# Nanobody mutations against an Actinocatenispora SPOR domain-containing protein

The target was a SPOR domain-containing protein from Actinocatenispora, possibly a single domain of it.

Target sequence: MTVVRGWWNGQDDPVRRQQVVIHERSGRWRVDHLGPRESYEYVSCADPRQADAEAARFLARGTGWRPLT

Starting nanobody, numbered sequentially along the chain: QVQLVEYGGGSVQAGGYLRLSCVASGSTDPILHYGWYRQAPGKERELVASISLFGITSYADSVKGRFTISRDNAKNTVYLQMNSLKPEDTAVYYCAALDLSDNPQRYWGQGTQVTVSS

Predicted structure:
């Protein structure tokens, strides 16, 4: 998996920390959400536009997002 | 299948230090997220520290300033440096990992005992 883009919400508290990452491998796209309380979700995507849309849905669950890279 | 093996547990006196390591094997993808958890007898398992693939860390309030998590991706290993140990740190310490495969799963190690005596 190659990281395309990523964000985190600047919180180092495990209760509130969130991280959203878009990954790509061999034309397959995925968005991972490491959410509050060590929760984890992911969504497989067919293309980069779907990945951007799914990332935006995860980003809507938080504030204060900063780029990882 | 990812397998996790913890090393470095043992008995120390209060004020001492230990370094735990956890070696991940069987994965062809990087580990997205490592966590160290602990469980004392009669208590629920609790998160102690975590580290993402990108180096973002978190710590339980009870260990902030005393414990440091780090990872070596070339060795598929996560570490927990435990300083200024207290008797209340006595527990079985578990490594957990979330892989970055097409069907990601959270994996657990078997645990290593840490005993801190006064």
């Amino acid at each position: 998996m190659t990281v395309v883009r990523g964000w985190w919400n600047g919180q180092d508290d495990p209760v509130r920390r969130q991280q959203v990452v878009i990954h790509e491998r061999s034309g397959r796209w995925r968005v991972d959400h490491l959410g509050p309380r060590e929760s984890y979700e992911y969504v497989s995507c067919a293309d980069p536009r779907q990945a951007d849309a799914e990332a935006a849905r995860f980003l809507a669950r938080g504030t204060g997002w900063r780029p990882l890279t | 299948q990812v397998q996790l093996v913890e090393y470095g547990g043992g008995s120390v006196q209060a004020g001492g230090y230990l370094r735990l390591s956890c070696v991940a094997s069987g994965s062809t993808d990087p580990i997205l997220h490592y966590g160290w958890y602990r469980q004392a007898p009669g208590k629920e398992r609790e998160l102690v520290a975590s580290i993402s693939l990108f180096g973002i860390t978190s710590y339980a309030d009870s260990v902030k300033g005393r414990f440091t998590i780090s990872r070596d991706n070339a060795k598929n290993t996560v570490y927990l440096q435990m300083n200024s140990l207290k008797p209340e740190d006595t527990a079985v310490y578990y490594c957990a990992a979330l892989d970055l495969s097409d069907n990601p799963q959270r994996y657990w190690g078997q645990g290593t005992q840490v005993t801190v005596s006064s």

All structures and binding outcomes below were predicted computationally, and none was measured in an assay.

## CDR1 and CDR3

Round 1 put tryptophan in place of the binder's Asp29, in CDR1. This form was predicted to grip the target less tightly than the baseline, which was the best design so far and at this point the starting nanobody. Asp29 had formed a salt bridge with target Arg25, whereas the variant could not be placed reliably. Losing the complementary charge was a likely cause, and the mutation was dropped.

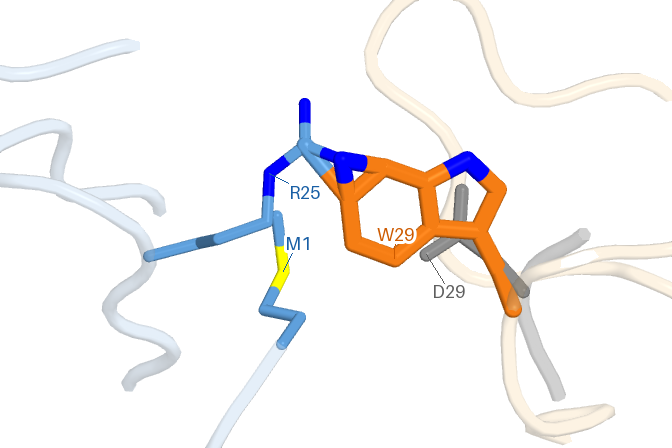
Tryptophan in place of Asp29 near target Met1 and Arg25, with the old side chain gray, the new one orange and target residues blue. Dashes in these pictures mark polar contacts in a single prediction; some don't hold up in repeat predictions, and the text doesn't count them.

In round 2, glycine in place of Ser101, in CDR3, rendered the modelled binder neither more nor less potent at binding. Both residues made a backbone hydrogen bond to target Arg30, which suggested that the serine side chain added little. The baseline kept serine.

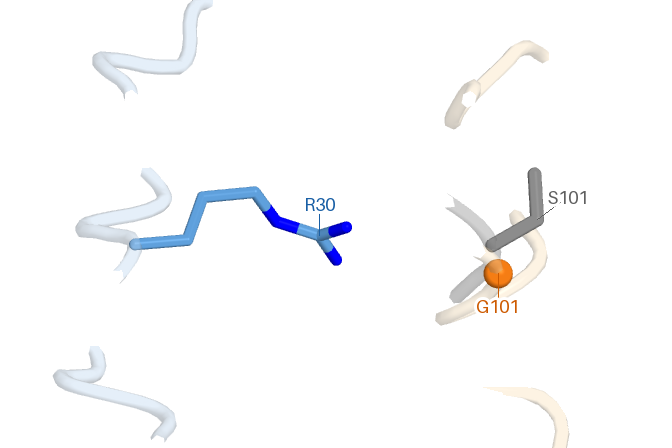
Glycine in place of Ser101, with target Arg30.

In round 3, asparagine in place of Arg106, also in CDR3, seemed to diminish predicted affinity. Arg106 had donated a hydrogen bond to the backbone of target Glu38, and the variant's binding mode was uncertain. In this version of the interface, the shorter side chain may have been unable to reach that backbone. Arginine was retained.

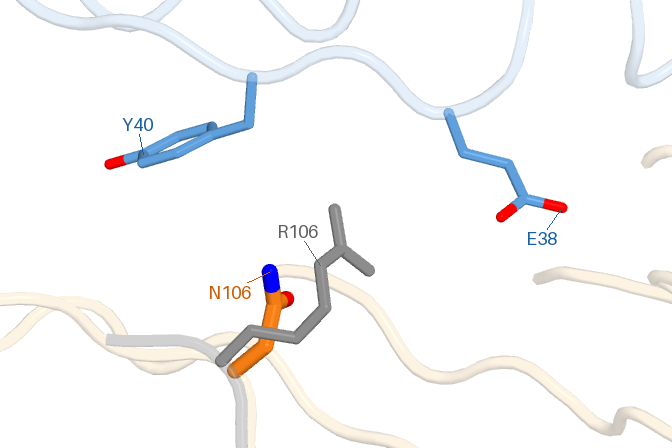
Asparagine in place of Arg106, with target Glu38 and Tyr40.

## CDR2 and CDR3

Round 4 combined two CDR2 mutations, isoleucine in place of Leu53 and isoleucine in place of Ser58. In silico, the pair raised affinity for the target. Leu53 had made no consistent contact, while Ile53 rested against target Val3. Ser58 had touched only target Pro14, while the larger Ile58 also reached Asp12, Asp13 and Arg17 in the same loop.

Elsewhere, binder Tyr37 gained a hydrogen bond to target Glu38, and binder Phe54 reached target Gly6 and Thr69. Binder His33 and Arg106 lost their hydrogen bonds to Glu38, and binder Ile56 lost its backbone bond to Arg17. Added nonpolar contact may have outweighed these losses, although the round could not apportion credit between the mutations. Both entered the baseline.

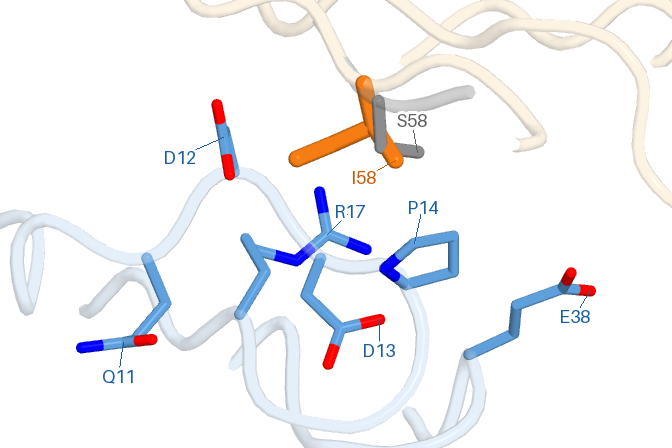
Isoleucine in place of Ser58, with target Gln11, Asp12, Asp13, Pro14, Arg17 and Glu38.

Round 5 tested isoleucine in place of Pro104, in CDR3. The variant's affinity was estimated to be far lower than that of the baseline. Pro104 had lain against target Arg30, Tyr40 and Tyr42, and no dependable complex emerged without it. Proline restricts the backbone and sits well against aromatic rings, so the mutation may have cost both loop shape and fit. Proline stayed.

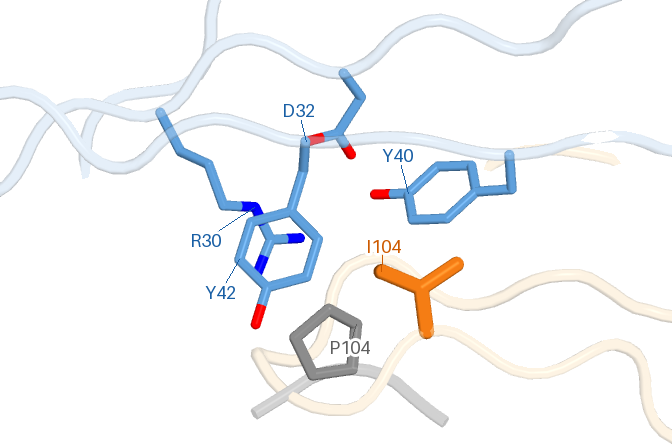
Isoleucine in place of Pro104, with target Arg30, Asp32, Tyr40 and Tyr42.

## Binder positions 33 and 56

In round 6, phenylalanine in place of His33, in CDR1, yielded a much looser predicted binder and was discarded. His33 had contacted target Leu34, but the variant had no well-defined position on the target. With target Arg17 nearby, a larger ring lacking polar groups may have suited the site poorly.

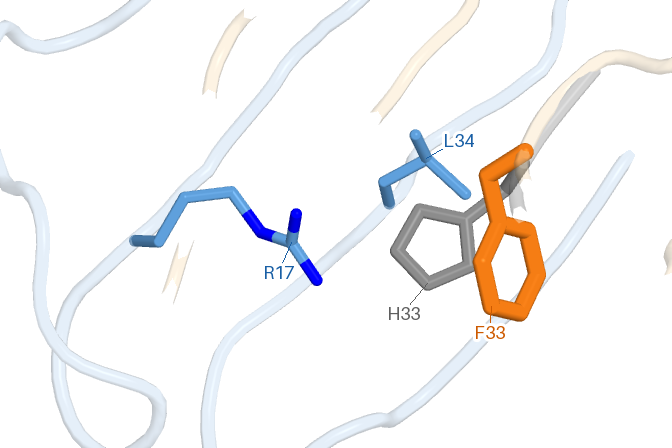
Phenylalanine in place of His33, with target Arg17 and Leu34.

Round 7 placed histidine at the binder's Ile56, in CDR2. This form was predicted to grip the target far less tightly. Ile56 had nestled against target Trp8, Gln19 and Leu68, and the variant could not be docked with confidence. A flat, polar ring presumably matched this largely hydrophobic patch less well than the branched aliphatic side chain, which was kept.

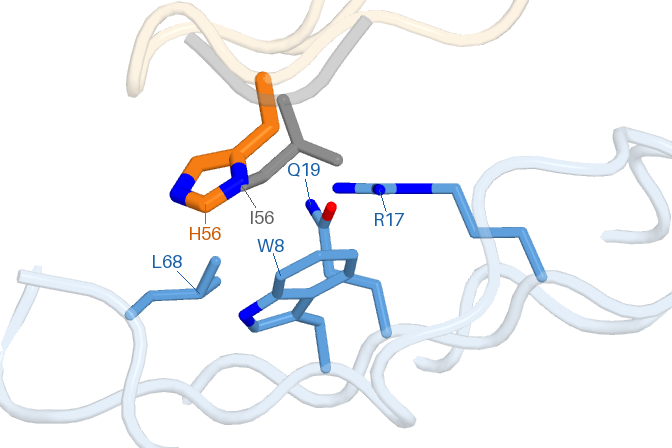
Histidine in place of Ile56, with target Trp8, Arg17, Gln19 and Leu68.

In round 8, glutamate in place of His33 rendered the modelled binder more potent at binding. Glu33 preserved the contact with target Leu34 and added a salt bridge with target Arg17, while the neighboring binder Leu32 gained contact with target Tyr40. Taken with the phenylalanine result, this suggested that the site rewarded a negative charge more than an aromatic surface. Glu33 joined the baseline.

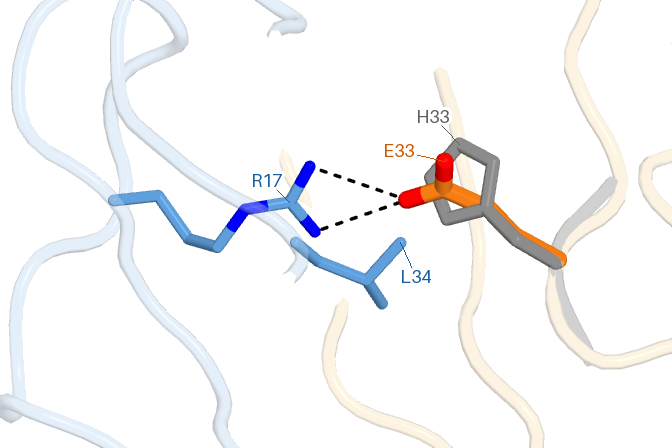
Glutamate in place of His33, with target Arg17 and Leu34.

In round 9, leucine in place of Ile56 seemed to diminish predicted affinity sharply. The isoleucine contacts with target Trp8, Gln19 and Leu68 gave way to an uncertain binding mode. Because leucine has the same size and similar hydrophobicity, the site probably depended on shape, including isoleucine's branch next to the backbone. Ile56 was again retained.

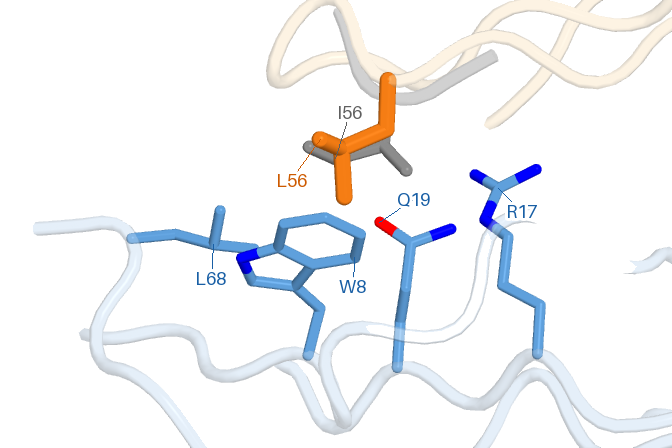
Leucine in place of Ile56, with target Trp8, Arg17, Gln19 and Leu68.

## CDR2 near target Val3, Trp8 and Leu68

Round 10 introduced leucine in place of the binder's Ser52. In silico, this raised affinity. Ser52 had hydrogen-bonded to target Gln19, whereas Leu52 met target Trp8 and Leu68, and the binder shifted on the target. Binder Glu33 now hydrogen-bonded to Gln19 but left target Leu34. Binder Leu32 moved from target Asp32 and Tyr40 to Gln19, and binder Tyr37 came against target Pro14. The gain plausibly came from covering more of the hydrophobic patch while Gln19 still had a polar partner. Leu52 was carried forward.

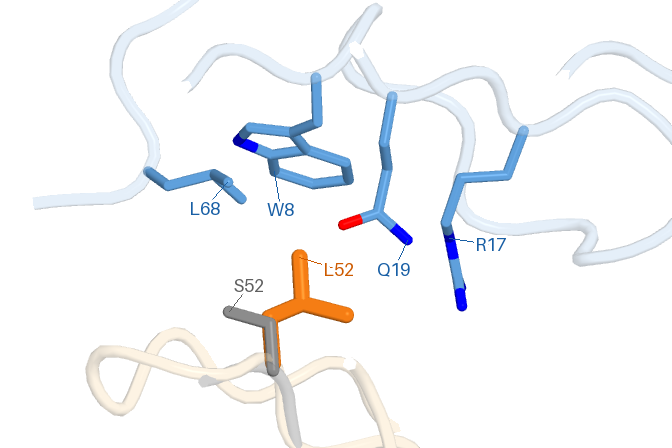
Leucine in place of Ser52, with the old binder laid onto the new pose and target Trp8, Arg17, Gln19 and Leu68 drawn.

Round 11 tested tryptophan in place of the binder's Phe54. The variant's affinity was estimated to be close to that of the baseline. Trp54 kept the phenylalanine's contacts with target Val3, Leu68 and Thr69 and extended to Arg5. Binder Ile53 also reached target Leu68, and binder Leu100 reached target Met1. The site evidently had room for a larger ring, but the extra contacts brought no clear benefit, and Phe54 remained.

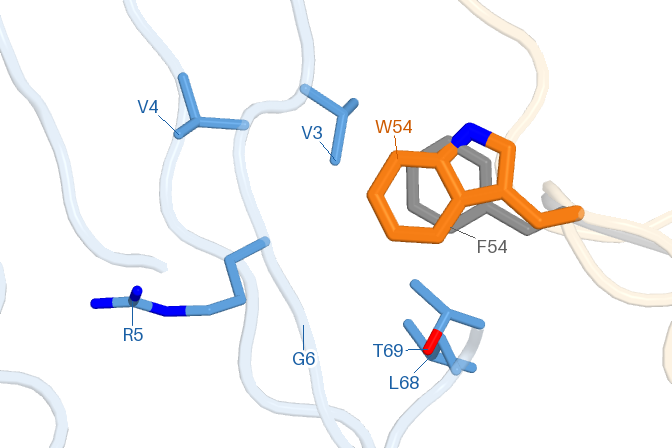
Tryptophan in place of Phe54, with target Val3, Val4, Arg5, Gly6, Leu68 and Thr69.

In round 12, leucine in place of Phe54 yielded a looser predicted binder. Leu54 still touched target Val3 and Leu68 but fell short of Thr69, and binder Leu100 lost target Val21. Since both aromatic residues had spanned the patch, a broad ring appeared preferable to a smaller aliphatic group. The baseline was unchanged.

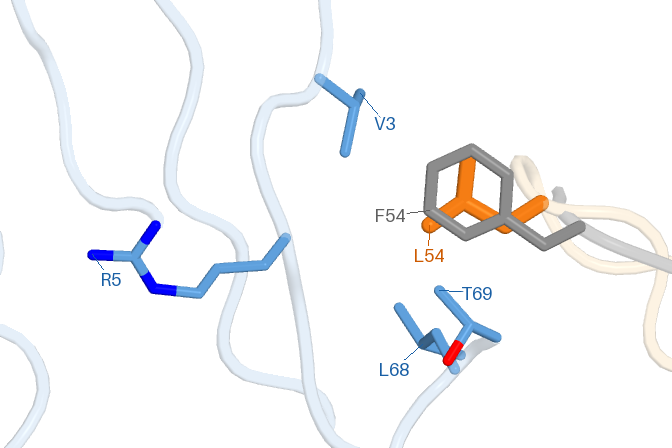
Leucine in place of Phe54, with target Val3, Arg5, Leu68 and Thr69.

## CDR1 and CDR2

Round 13 put leucine in place of the binder's Pro30, in CDR1. This form was predicted to grip the target about as tightly as the baseline. Either residue lay against target Met1. Binder Leu32, Leu98 and Pro104 gained contacts with target Val21, Tyr40 and Tyr42, respectively, while binder Leu100 lost Val21. The position seemed to accept either nonpolar side chain, and proline was kept.

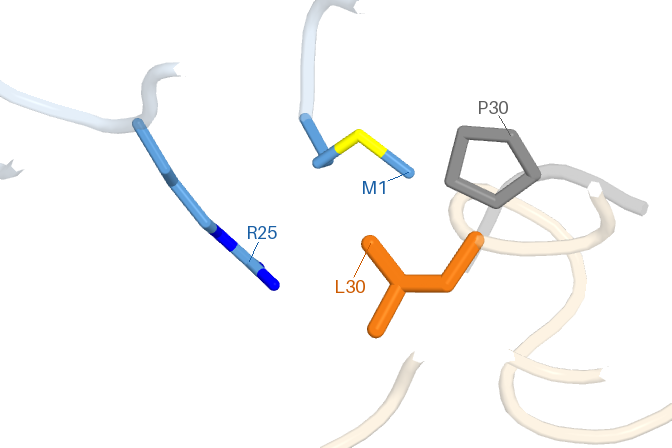
Leucine in place of Pro30, with target Met1 and Arg25.

Round 14 paired lysine in place of the binder's Leu32 with glycine in place of Ile56. Together they rendered the modelled binder far less potent at binding. Leu32 had contacted target Gln19 and Leu34, and Ile56 had contacted target Trp8 and Leu68. The variant had no reliable placement. A charge against a partly nonpolar surface, or the removal of a closely fitting side chain, could each have been responsible. Neither mutation was adopted.

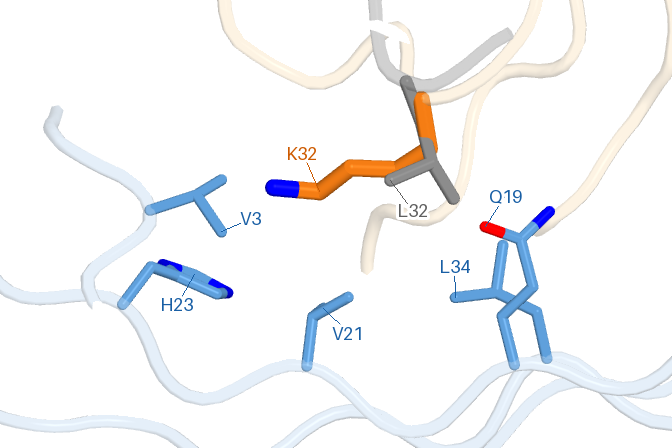
Lysine in place of Leu32, with the variant laid onto the earlier design's pose and target Val3, Gln19, Val21, His23 and Leu34 drawn.

In round 15, asparagine in place of Leu52 and arginine in place of Phe54 together seemed to diminish predicted affinity greatly. The original residues had covered target Val3, Trp8, Leu68 and Thr69 between them, and the variant's binding mode was unresolved. Polar and charged groups probably suited this surface poorly, though their separate effects were unknown. Both were discarded.

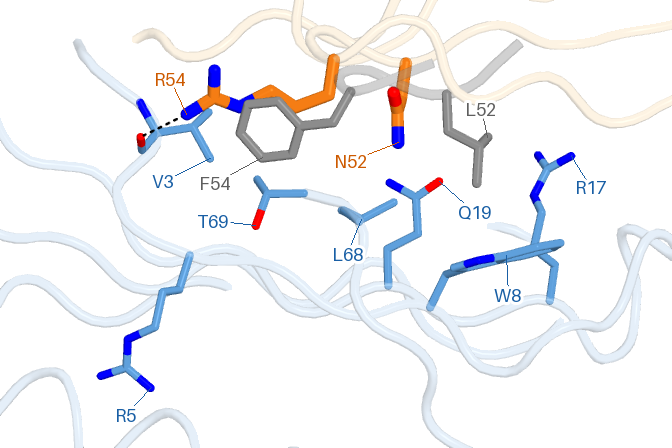
Arginine in place of Phe54 and asparagine in place of Leu52, with target Val3, Arg5, Trp8, Arg17, Gln19, Leu68 and Thr69.

Round 16 restored serine in place of the binder's Ile58. In silico, this lowered affinity by a large margin. Ile58 by then lay against target Trp8 and Asp12, and the serine variant could not be positioned with confidence. This isolated one mutation from round 4 and showed that the current design relied on it, probably because serine was too small and polar to cover Trp8. Ile58 stayed.

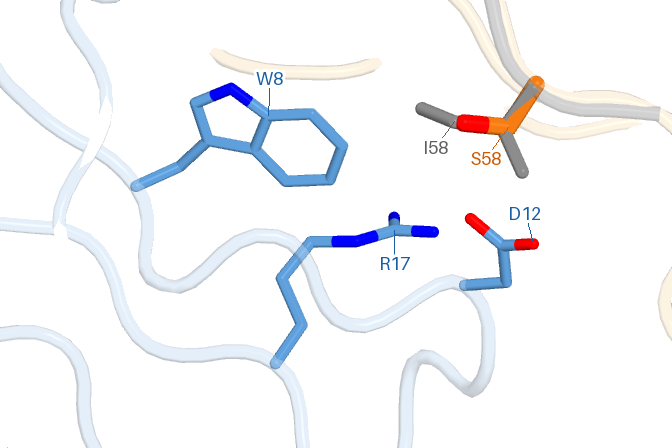
Serine in place of Ile58, with the variant laid onto the earlier design's pose and target Trp8, Asp12 and Arg17 drawn.

## Near target Glu38 and Arg17

Round 17 retested asparagine in place of the binder's Arg106. The variant's affinity was estimated to be higher than that of the baseline. Arg106, which now formed a salt bridge with target Glu38, gave way to an asparagine that simply rested against that residue. Elsewhere in CDR3, Leu100 reached target Met1, Asn103 hydrogen-bonded to target Tyr40, and Asp102 took over from Ser101 the backbone hydrogen bond to target Arg30.

The same mutation had been unfavorable in round 3, before the other changes and the shift in pose. In the new setting, a shorter side chain may have let CDR3 settle enough to offset the lost salt bridge. Asn106 entered the baseline.

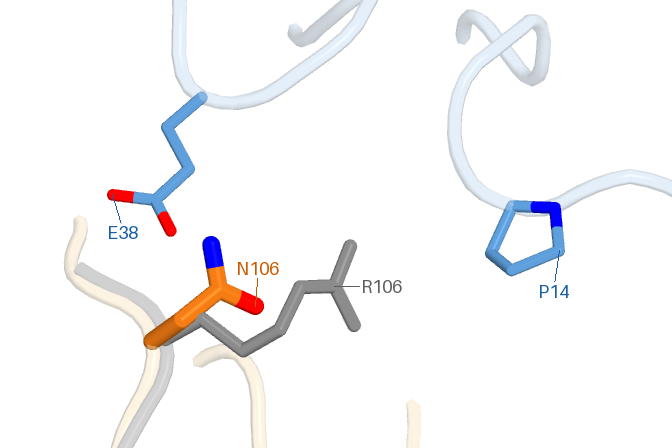
Asparagine in place of Arg106, with target Pro14 and Glu38.

In round 18, histidine in place of Asn106 yielded a predicted binder equivalent to the baseline. His106 only grazed target Arg37 and Glu38, and binder Asn103 lost its hydrogen bond to target Tyr40. Neither that bond nor close contact at position 106 therefore appeared essential. Asparagine was retained.

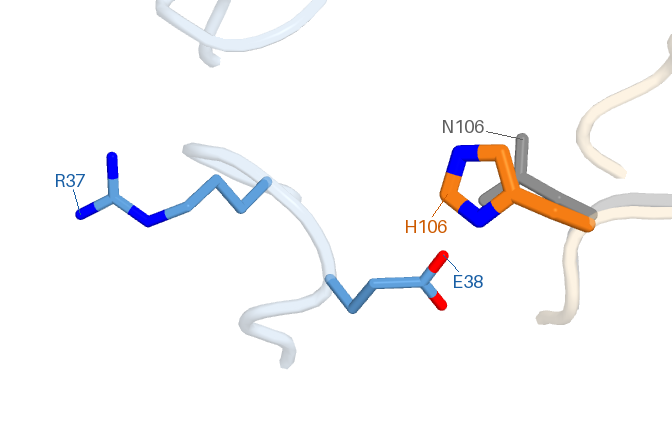
Histidine in place of Asn106, with target Arg37 and Glu38.

Round 19 put lysine in place of the binder's Ser50, in CDR2. This form was predicted to grip the target far less tightly. Ser50 had hydrogen-bonded to target Arg17, and the variant gave no trustworthy complex. A long, positively charged side chain probably crowded and repelled the arginine, so serine was kept.

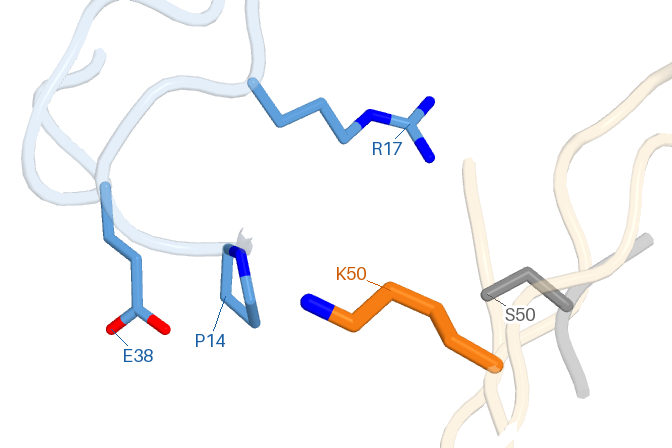
Lysine in place of Ser50, with target Pro14, Arg17 and Glu38.

## The interface as a whole

The best design came from round 17 and carried Glu33, Leu52, Ile53, Ile58 and Asn106. Its interface was modelled with confidence, and it was predicted to bind far better than the starting nanobody.

Final sequence: QVQLVEYGGGSVQAGGYLRLSCVASGSTDPILEYGWYRQAPGKERELVASILIFGITIYADSVKGRFTISRDNAKNTVYLQMNSLKPEDTAVYYCAALDLSDNPQNYWGQGTQVTVSS

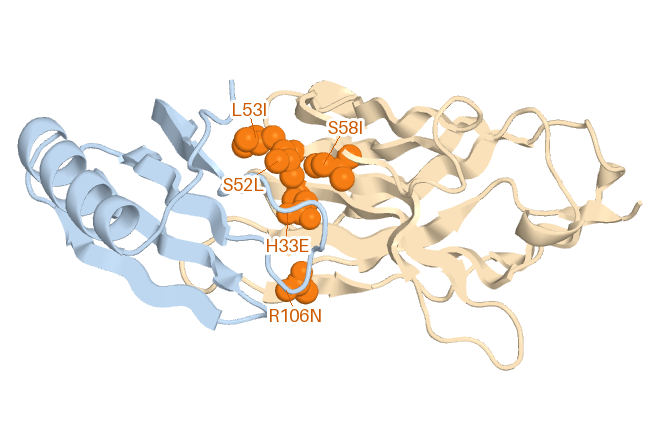
The final complex, with the target pale blue, the binder pale orange and side chains that differ from the start as orange spheres.

The predictions favored a hydrophobic CDR2 over target Val3, Trp8 and Leu68, with leucine at binder position 52, an aromatic ring at 54, and isoleucine at 56 and 58. Ile53 also touched this patch but was never tested alone. Shape mattered as well as hydrophobicity, since leucine was unfavorable at both 54 and 56.

Around the patch, the predictions favored acidic or small polar partners for the target's arginines: binder Glu33 and Ser50 for Arg17, and binder Asp29 for Arg25. Binder Asp102, which was not varied, paired with target Arg25 and Arg30. Binder Pro104 was preferred to isoleucine beside target Tyr40, and binder Leu32 and Leu100 covered the strand surface around target Val21.

Binder positions 30 and 101 tolerated the substitutions tried, and position 106 favored asparagine or histidine over arginine in the later designs. The predictions argued against polar groups on the hydrophobic patch, a positive charge or a nonpolar ring beside target Arg17, and the loss of the acidic partner at binder position 29.